Changing a minibinder against thermostable hemolysin

Our target was thermostable hemolysin from Hyphomicrobiales, possibly a single domain of it: MATLVIPEHHRLRGSAERFIREVYEQEYGARLRAFPRRLLVKLGHQGEILCAAGLRTCDEGFFSERYLDTTIESALTRVQGRSVARERIFETSTFASRSPRAVPLFIGQIIDWGENSGFEWSFFTITRRLSTLLDRLGLDLAPLGRADPARIENADSWGSYYEQEPRVYAVNRDCQIGNLAARRRQAVNA

The starting binder had 63 residues: NFEEEADKLIEEIKEALKEGNYEKAAELFIKLFELLYKNGGFNFPNASAFLLFFYLIRRRYRR

Structure prediction before any mutation:
């Protein structure tokens, strides 16, 4: 199984966009027309697309920044208490999967891409239900506000998406999961 | 019911993490993702929060 970065002119670009479009149409009745310049796809052994996601960087600009009252680097500077460079931030968007079992590894590959490319922060928009579950697990998510559809042109093209009450969050590269992670650092050769 | 199943999986994940059983925690995370997928919550467009799930798996493979 292979994971590939798919720019706009890649031979698989059309298939990757179609995959995401179909998943979002089936889930939300969404009519997605535009996609991030960079997509990541995970292929199965038969060459079929199992998972796909968009990866946005500062050169393209960020979709979820539309929900913020400031730039993302200004918001994260406030969170971190020291300057955060825009170039060290990426956004994951348009995540789609038809293989739930492939998702954990695919997400790990997104993380690996971010680390290997020198990013320190990721931000994203997730449903209220998902953010509540992650918070219960003790993940150190930095809340950045509601994903208000009034801030989006053509919000109706997202179908029922905003009924999920999405919110914008960020996570630092060194994020820890709950007290277990902190306890393990203390107990093992820090 | 989805809420009860999700709550149970979260508590099992916490217990596995507390025991240091990261293989079990990873398996339970897969079940949680399957549950979210089945109930529409997982195909949410900006699912990069799932990046944090792999943090748990990646930590298992760190030296």
């Amino acid at each position: 199984m292979a994971t590939l970065v798919i720019p706009e002119h890649h031979r698989l670009r059309g298939s990757a966009e179609r995959f995401i479009r179909e998943v979002y149409e089936q889930e939300y009745g969404a009519r997605l027309r535009a996609f991030p310049r960079r997509l990541l796809v995970k292929l199965g052994h038969q060459g079929e697309i199992l998972c796909a996601a968009g990866l946005r960087t500062c050169d393209e600009g960020f979709f979820s920044e539309r929900y913020l009252d400031t730039t993302i680097e200004s918001a994260l500077t406030r969170v971190q208490g020291r300057s955060v460079a825009r170039e060290r931030i990426f956004e994951t968007s348009t995540f789609a999967s038809r293989s739930p079992r492939a998702v954990p590894l695919f997400i790990g590959q997104i993380i690996d891409w971010g680390e290997n490319s020198g990013f320190e922060w990721s931000f994203f928009t997730i449903t209220r239900r998902l953010s509540t579950l992650l918070d219960r697990l003790g993940l150190d998510l930095a809340p950045l506000g509601r994903a208000d559809p009034a801030r989006i042109e053509n919000a109706d093209s997202w179908g029922s998406y905003y009924e999920q009450e999405p919110r914008v969050y960020a996570v630092n590269r060194d994020c820890q999961i709950g007290n277990l992670a902190a306890r393990r650092r203390q107990a093992v050769n820090a | 019911n989805f809420e009860e199943e999700a709550d149970k999986l979260i508590e099992e994940i916490k217990e596995a993490l507390k025991e240091g059983n990261y293989e079990k925690a990873a398996e339970l995370f897969i079940k949680l993702f399957e549950l979210l997928y089945k109930n529409g919550g997982f195909n949410f467009p900006n699912a990069s929060a799932f990046l944090l799930f792999f943090y748990l798996i990646r930590r298992r493979y760190r030296r």

Every structure and binding outcome here came from computation rather than experimental measurement.

For the first candidate, p.Phe42Ile/p.Asn43Pro/p.Pro45Leu/p.Ile57Met, the predicted binding outcome was a loss against the starting design, our initial incumbent. These changes lay in the third helix and the loop before it. Neither binder could be placed reliably on the target, so contacts offered no explanation.

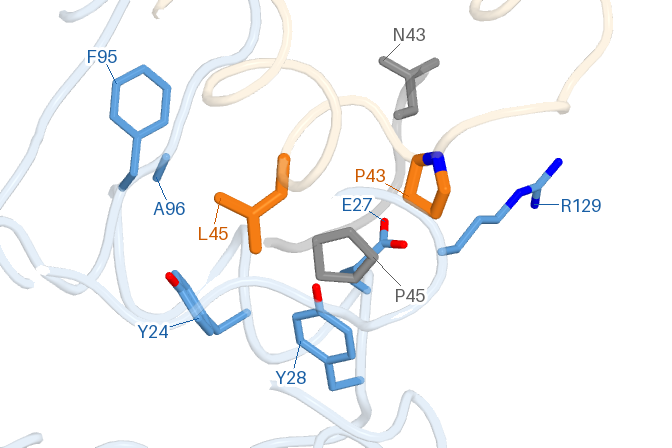
Changes p.Pro45Leu/p.Asn43Pro are overlaid near target Tyr24, Glu27 and Tyr28, with old side chains gray, new ones orange and target residues blue. These views use one predicted model apiece and draw its polar contacts as dashes; the text follows the consensus of the predictions, so the two can differ.

Predicted affinity following p.Asp7Asn/p.Glu11Lys/p.Phe54Ser turned out about the same. Removing two acids from the first helix and a ring from the third left the placement uncertain, and the incumbent stayed.

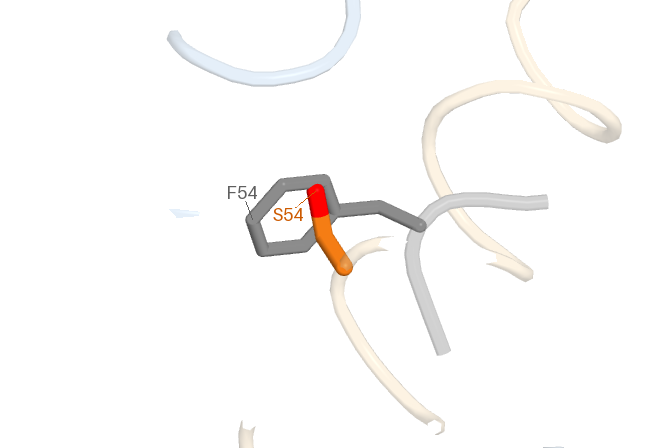
Change p.Phe54Ser is overlaid, with no target residue near enough to draw.

Introduced into the binder, p.Lys18Met/p.Gly41Ala/p.Leu52Met compromised the modelled affinity. This candidate gave up a charge, a flexible loop glycine and a branched side chain, but without a trustworthy complex the cause remained unknown.

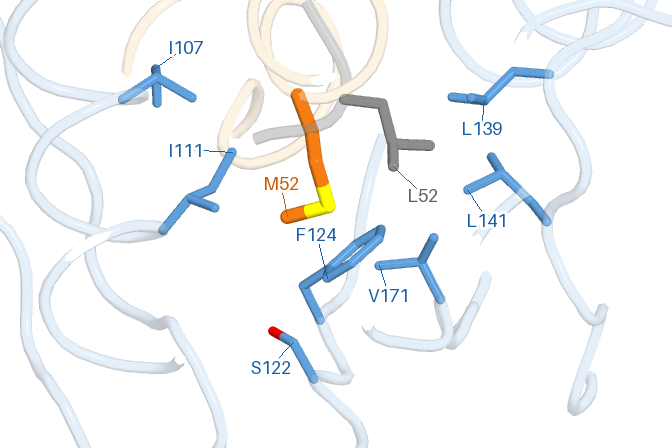
Change p.Leu52Met is shown with target Phe124, Leu141 and Val171.

The computed outcome for p.Glu3Leu/p.Asp7Glu/p.Glu34Asp/p.Ala49Ser, compared with the incumbent, was a loss. All three helices were altered, and still no dependable binding arrangement emerged.

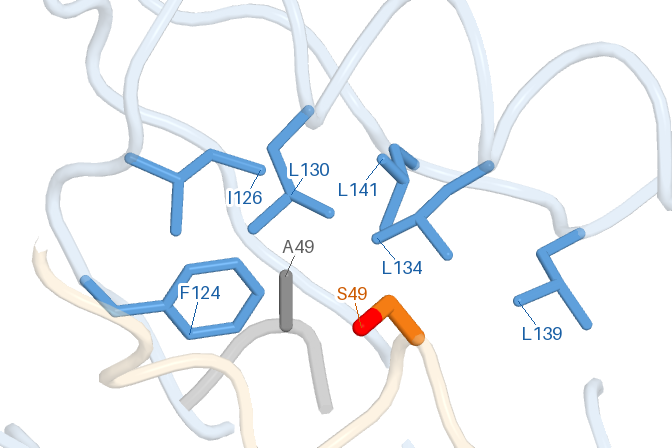
Change p.Ala49Ser is shown with target Phe124, Ile126 and Leu130.

Expected affinity after p.Phe53Leu was essentially unchanged. This third-helix position remained hydrophobic, its partners remained unresolved, and the change was not kept.

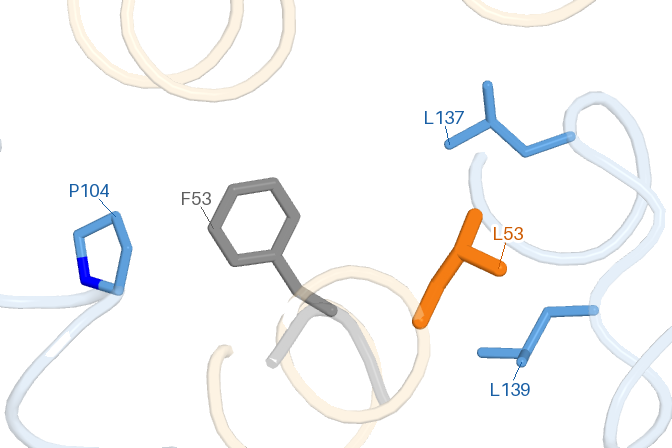
Change p.Phe53Leu is shown with target Pro104, Leu137 and Leu139.

Introducing p.Phe2Thr/p.Glu34Asp/p.Leu36Ala/p.Phe53His gave a poorer predicted affinity. Losing three large hydrophobic side chains might have weakened the binder's own fold, though there were no reliable contacts to interpret.

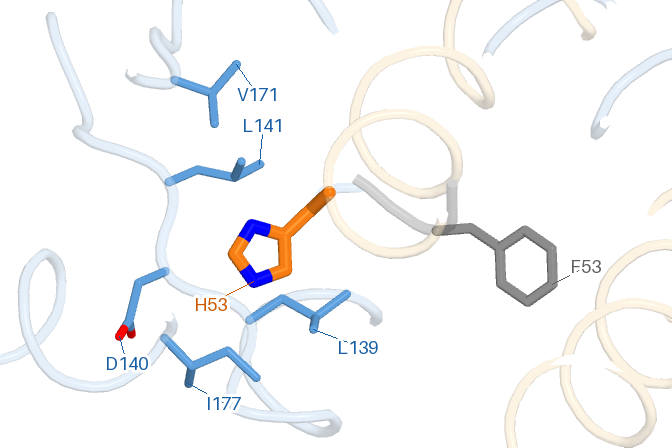
Change p.Phe53His is overlaid near target Leu139, Leu141 and Ile177.

For p.Asn46Asp/p.Tyr55Trp/p.Leu56Tyr, the predicted binding outcome was a gain, and this candidate became the incumbent. The third helix now had a credible place on the target. Its Asp46 hydrogen-bonded to target Thr127, while Trp55 lay against target Ile111 and Tyr56 against target Ile177. A carboxylate is a good hydrogen-bond acceptor, and broad rings can cover hydrophobic side chains, so any of the three may have helped.

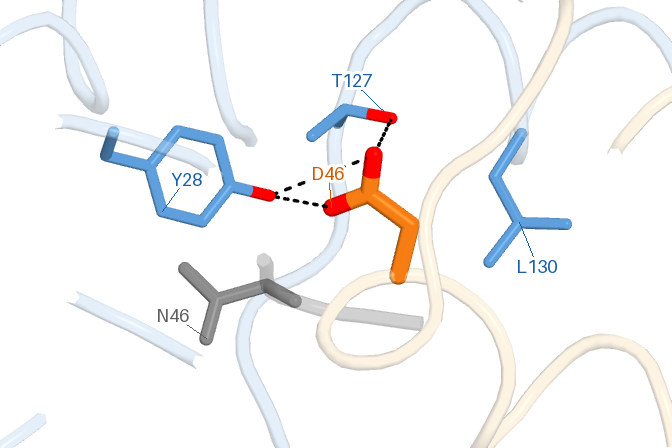
Change p.Asn46Asp is overlaid near target Tyr28, Thr127 and Leu130.

Modelled affinity following p.Lys14Arg/p.Lys24Arg/p.Ala49Gly/p.Leu51Ile turned out higher, and all four changes were carried forward. In the first helix, Lys14 had only grazed target Arg136. Arginine, with its broader hydrogen-bonding group, reached that residue's backbone and rested against both Arg136 and Leu137. In the third helix, position 51 shifted from target Ile107 to Thr92 and Phe124, while Gly49 loosened alanine's contacts with target Phe124 and Ile126. Position 24 had no lasting partner either way. Arg14 and Ile51 were plausible contributors, but neither was tested alone.

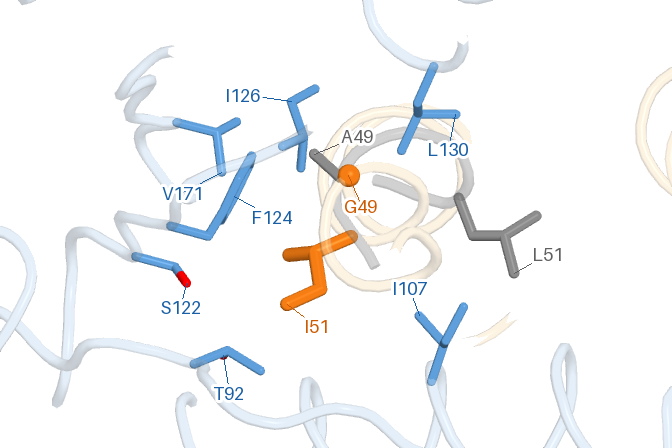
Changes p.Leu51Ile/p.Ala49Gly are overlaid near target Thr92, Ile107, Phe124 and Ile126.

Placed in the binder, p.Arg59Val roughly conserved the predicted affinity, and the incumbent stayed. Late in the third helix, arginine had formed a salt bridge with target Asp174 and a hydrogen bond to the backbone of target Arg173, at the price of sitting near Arg173's positive charge. Valine merely brushed target Asn172 and Arg173. Relief of that repulsion, or repacking elsewhere, may have offset the lost bonds.

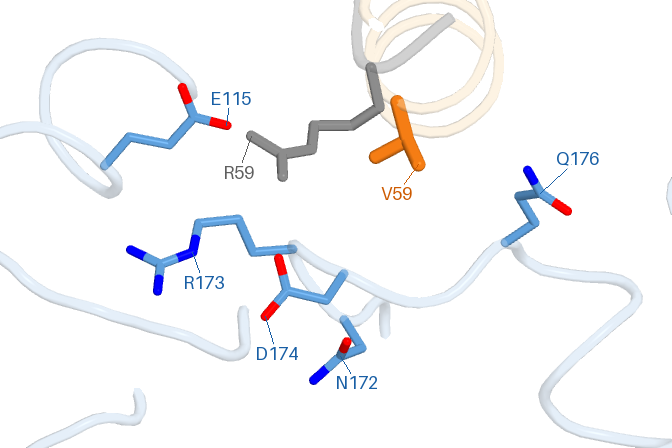
Change p.Arg59Val is shown with target Asn172, Arg173 and Asp174.

Against the incumbent, the computed outcome for p.Asp7Glu/p.Arg14Glu/p.Ala47Phe/p.Arg60Tyr was a large loss, and the binder no longer docked convincingly. Its Asp7 had formed a salt bridge with target Arg136, Arg14 had held the same residue, and Ala47 had sat against target Phe95. Binder Arg60 had lacked a regular partner. Losing the Arg14 contacts or crowding a ring into alanine's space could each have been responsible.

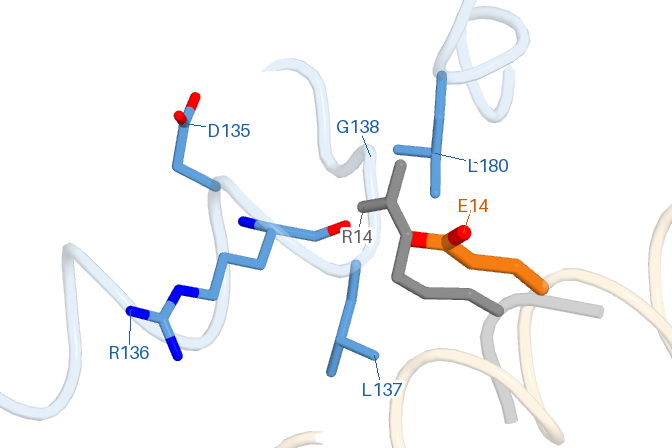
Change p.Arg14Glu is shown with target Asp135, Arg136 and Leu137.

Expected affinity following p.Gly41Tyr/p.Pro45Met/p.Ile51Ser came out lower. At the start of the third helix, Pro45 had nestled among target Val23, Tyr24, Glu27 and Tyr28, and methionine retained only the tyrosines. Small, polar Ser51 met target Ile107 in place of Thr92 and Phe124. In the loop, Tyr41 preserved the backbone hydrogen bond to target Arg129 and added packing there. Poorer fit at 45 or 51 therefore seemed the likelier cause.

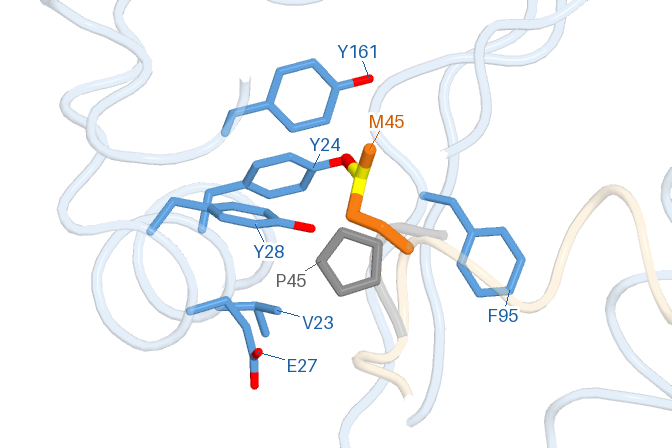
Change p.Pro45Met is shown with target Val23, Tyr24, Glu27 and Tyr28.

Introduced together, p.Arg14His/p.Phe33Tyr/p.Gly40Gln severely compromised the modelled affinity. The shorter His14 let go of target Arg136 and Leu137 and touched Leu180 instead. Tyr33, in the second helix, stayed on target Pro100 and Val103, and the backbone of loop residue Gln40 bonded to target Arg129. That pointed toward position 14, without isolating it.

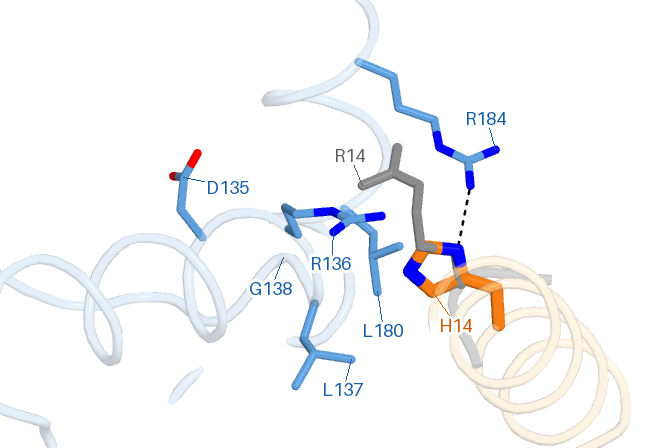
Change p.Arg14His is shown with target Arg136, Leu137 and Leu180.

The predicted binding outcome for p.Phe44Ile was a gain, making it the incumbent, and here we could credit a single change. At the head of the third helix, phenylalanine had contacted target Ser97, Pro100 and Val103. Isoleucine kept Ser97 and traded the others for Val23, Glu27 and Ala96. Binder Phe33 also gained target Pro104, and binder Asn43 gained target Tyr28, although binder Glu34 lost its salt bridge to target Arg101. The smaller, branched side chain perhaps let its surroundings settle more snugly.

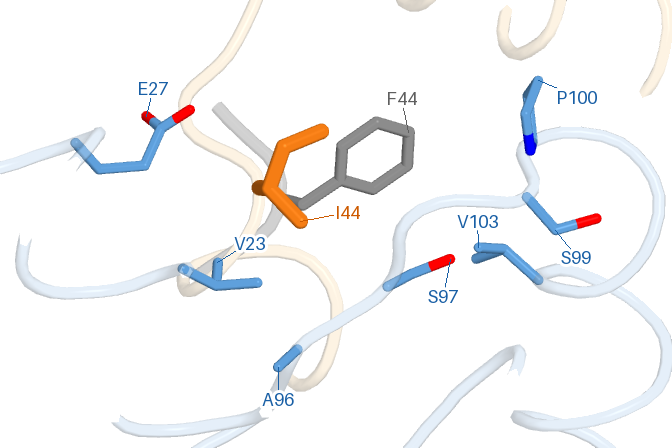
Change p.Phe44Ile is shown with target Val23, Glu27, Ala96, Ser97 and Pro100.

Computed affinity after p.Arg14Tyr/p.Leu17Phe/p.Phe33Tyr turned out far lower, with no reliable placement. Binder Arg14 had gripped target Arg136 and Leu137, Leu17 had skimmed that same leucine, and Phe33 had covered target Pro100, Val103 and Pro104. Replacing Arg14 again accompanied a large loss, but Tyr33 had now done so twice, so neither could be cleared.

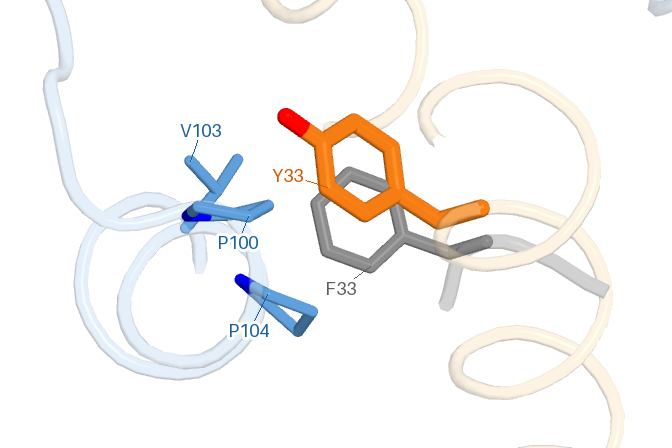
Change p.Phe33Tyr is shown with target Pro100, Val103 and Pro104.

Built into the binder, p.Asn43Pro/p.Asp46Asn/p.Ser48Val/p.Arg58Tyr gave a much weaker predicted affinity and an unresolved complex. In the incumbent, Asn43 had hydrogen-bonded to target Arg129, and Asp46 to both the backbone and side chain of target Thr127. Ser48 had fitted against target Thr92 and Phe95, while Arg58 had paired with target Asp112 and bonded to the backbone of Gly108. Disturbing so many polar groups at once probably removed interactions that oriented the third helix.

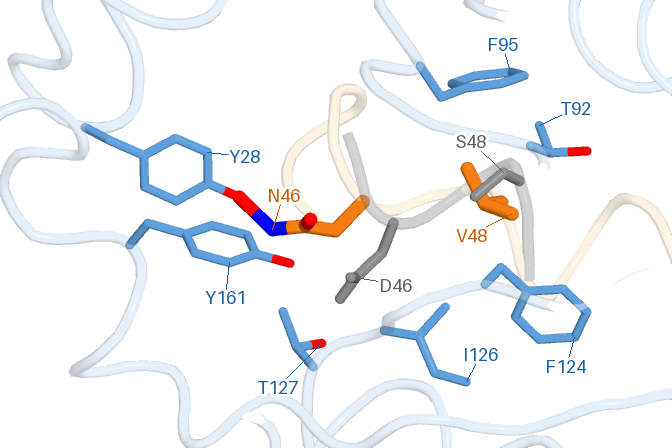
Changes p.Asp46Asn/p.Ser48Val are shown with target Thr92, Phe95 and Thr127.

For p.Ile10Val/p.Glu34Leu/p.Gly41Glu, the modelled outcome was a gain over the incumbent, and all three were kept. In the second helix, Glu34 had been left without a stable partner, whereas leucine lay against target Pro100 and Arg101. The backbone of loop residue Glu41 bonded to target Arg129, as the same bond from binder Gly40 disappeared. Val10, in the first helix, retained target Arg136 and Leu137 but released Leu133, which binder Leu32 picked up. Added nonpolar contact along the second helix was one reasonable explanation.

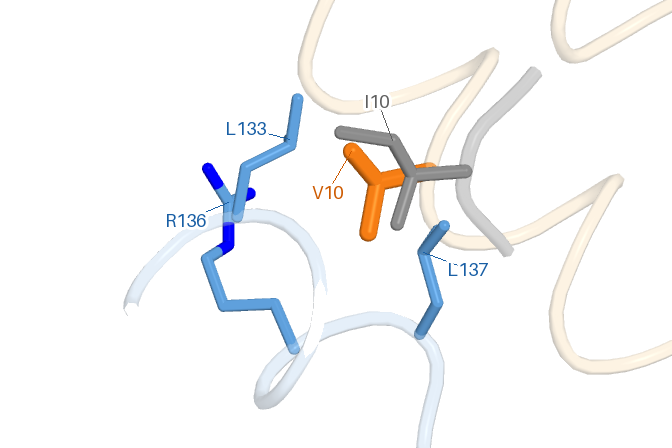
Change p.Ile10Val is shown with target Leu133, Arg136 and Leu137.

Predicted affinity following p.Ser48Ala/p.Ile51Arg/p.Tyr56Asn fell sharply. Binder Ile51 had occupied a largely hydrophobic patch formed by target Thr92, Ile107, Ile111 and Phe124. Arginine hydrogen-bonded to Thr92 but lost Ile111, and its charge was probably costly there. Meanwhile, Ala48 lost target Thr92, and Asn56 scarcely reached target Ile177, where tyrosine had covered both Ile177 and Leu139.

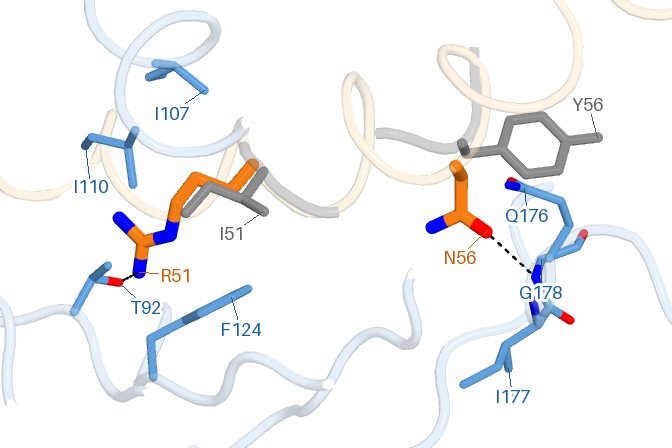
Changes p.Ile51Arg/p.Tyr56Asn are shown with target Thr92, Ile107, Phe124 and Ile177.

Introducing p.Leu32Phe/p.Ile51Val/p.Phe54Leu greatly reduced the expected affinity. Position 32 moved from target Leu133 to Leu137, the shorter Val51 lost target Thr92, and Leu54 kept target Ile107. Binder Arg14 also stopped packing against target Arg136 and Leu137. All three replacements were hydrophobic, which suggested that shape mattered, with the new ring possibly displacing its neighbours.

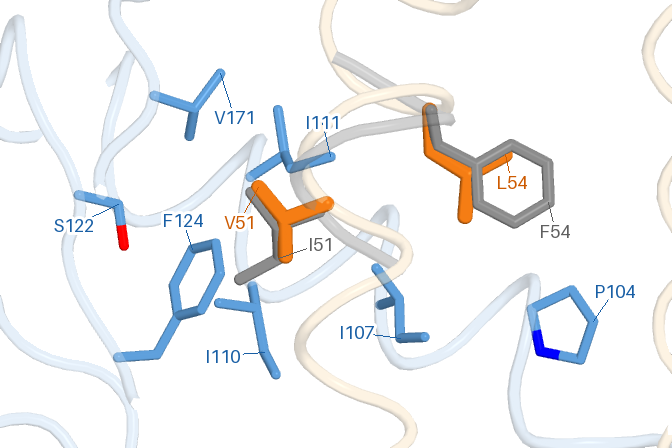
Changes p.Ile51Val/p.Phe54Leu are shown with target Ile107, Ile111 and Phe124.

The best design overall, predicted to bind far better than the start, thus carried p.Ile10Val/p.Lys14Arg/p.Lys24Arg/p.Glu34Leu/p.Gly41Glu/p.Phe44Ile/p.Asn46Asp/p.Ala49Gly/p.Leu51Ile/p.Tyr55Trp/p.Leu56Tyr.

Its sequence was: NFEEEADKLVEEIREALKEGNYERAAELFIKLFLLLYKNGEFNIPDASGFILFFWYIRRRYRR

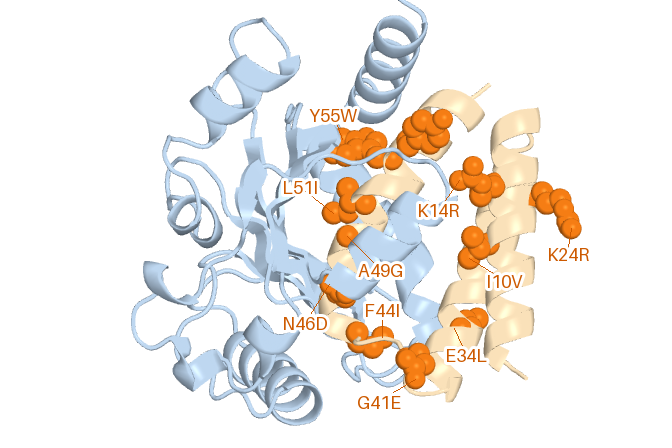
The whole final complex has the target pale blue, the binder pale orange and side chains differing from the start as orange spheres.

So what did this target want? The predictions favored a third helix with a hydrophobic middle, where binder Phe50, Ile51, Leu52 and Phe54 covered the surface around target Ile107 and Phe124. Large aromatics followed, with Trp55 on target Ile111 and Tyr56 on target Leu139 and Ile177. The start of that helix suited compact Ile44, Pro45, Ala47 and Ser48, and isoleucine at 44 was the only gain shown in isolation. Charged groups secured both ends, Asp46 at target Thr127 and Arg58 at target Asp112, whereas Arg59 appeared replaceable.

Alongside it, the predictions favored binder Asp7 and Arg14 around target Arg136, and nonpolar Phe33 and Leu34 around target Pro100. They argued against replacing Arg14, putting a smaller or charged residue at 51, adding bulk at 47, shrinking Tyr56 or removing the charges at 46 and 58, though each of those warnings came from changes made in combination.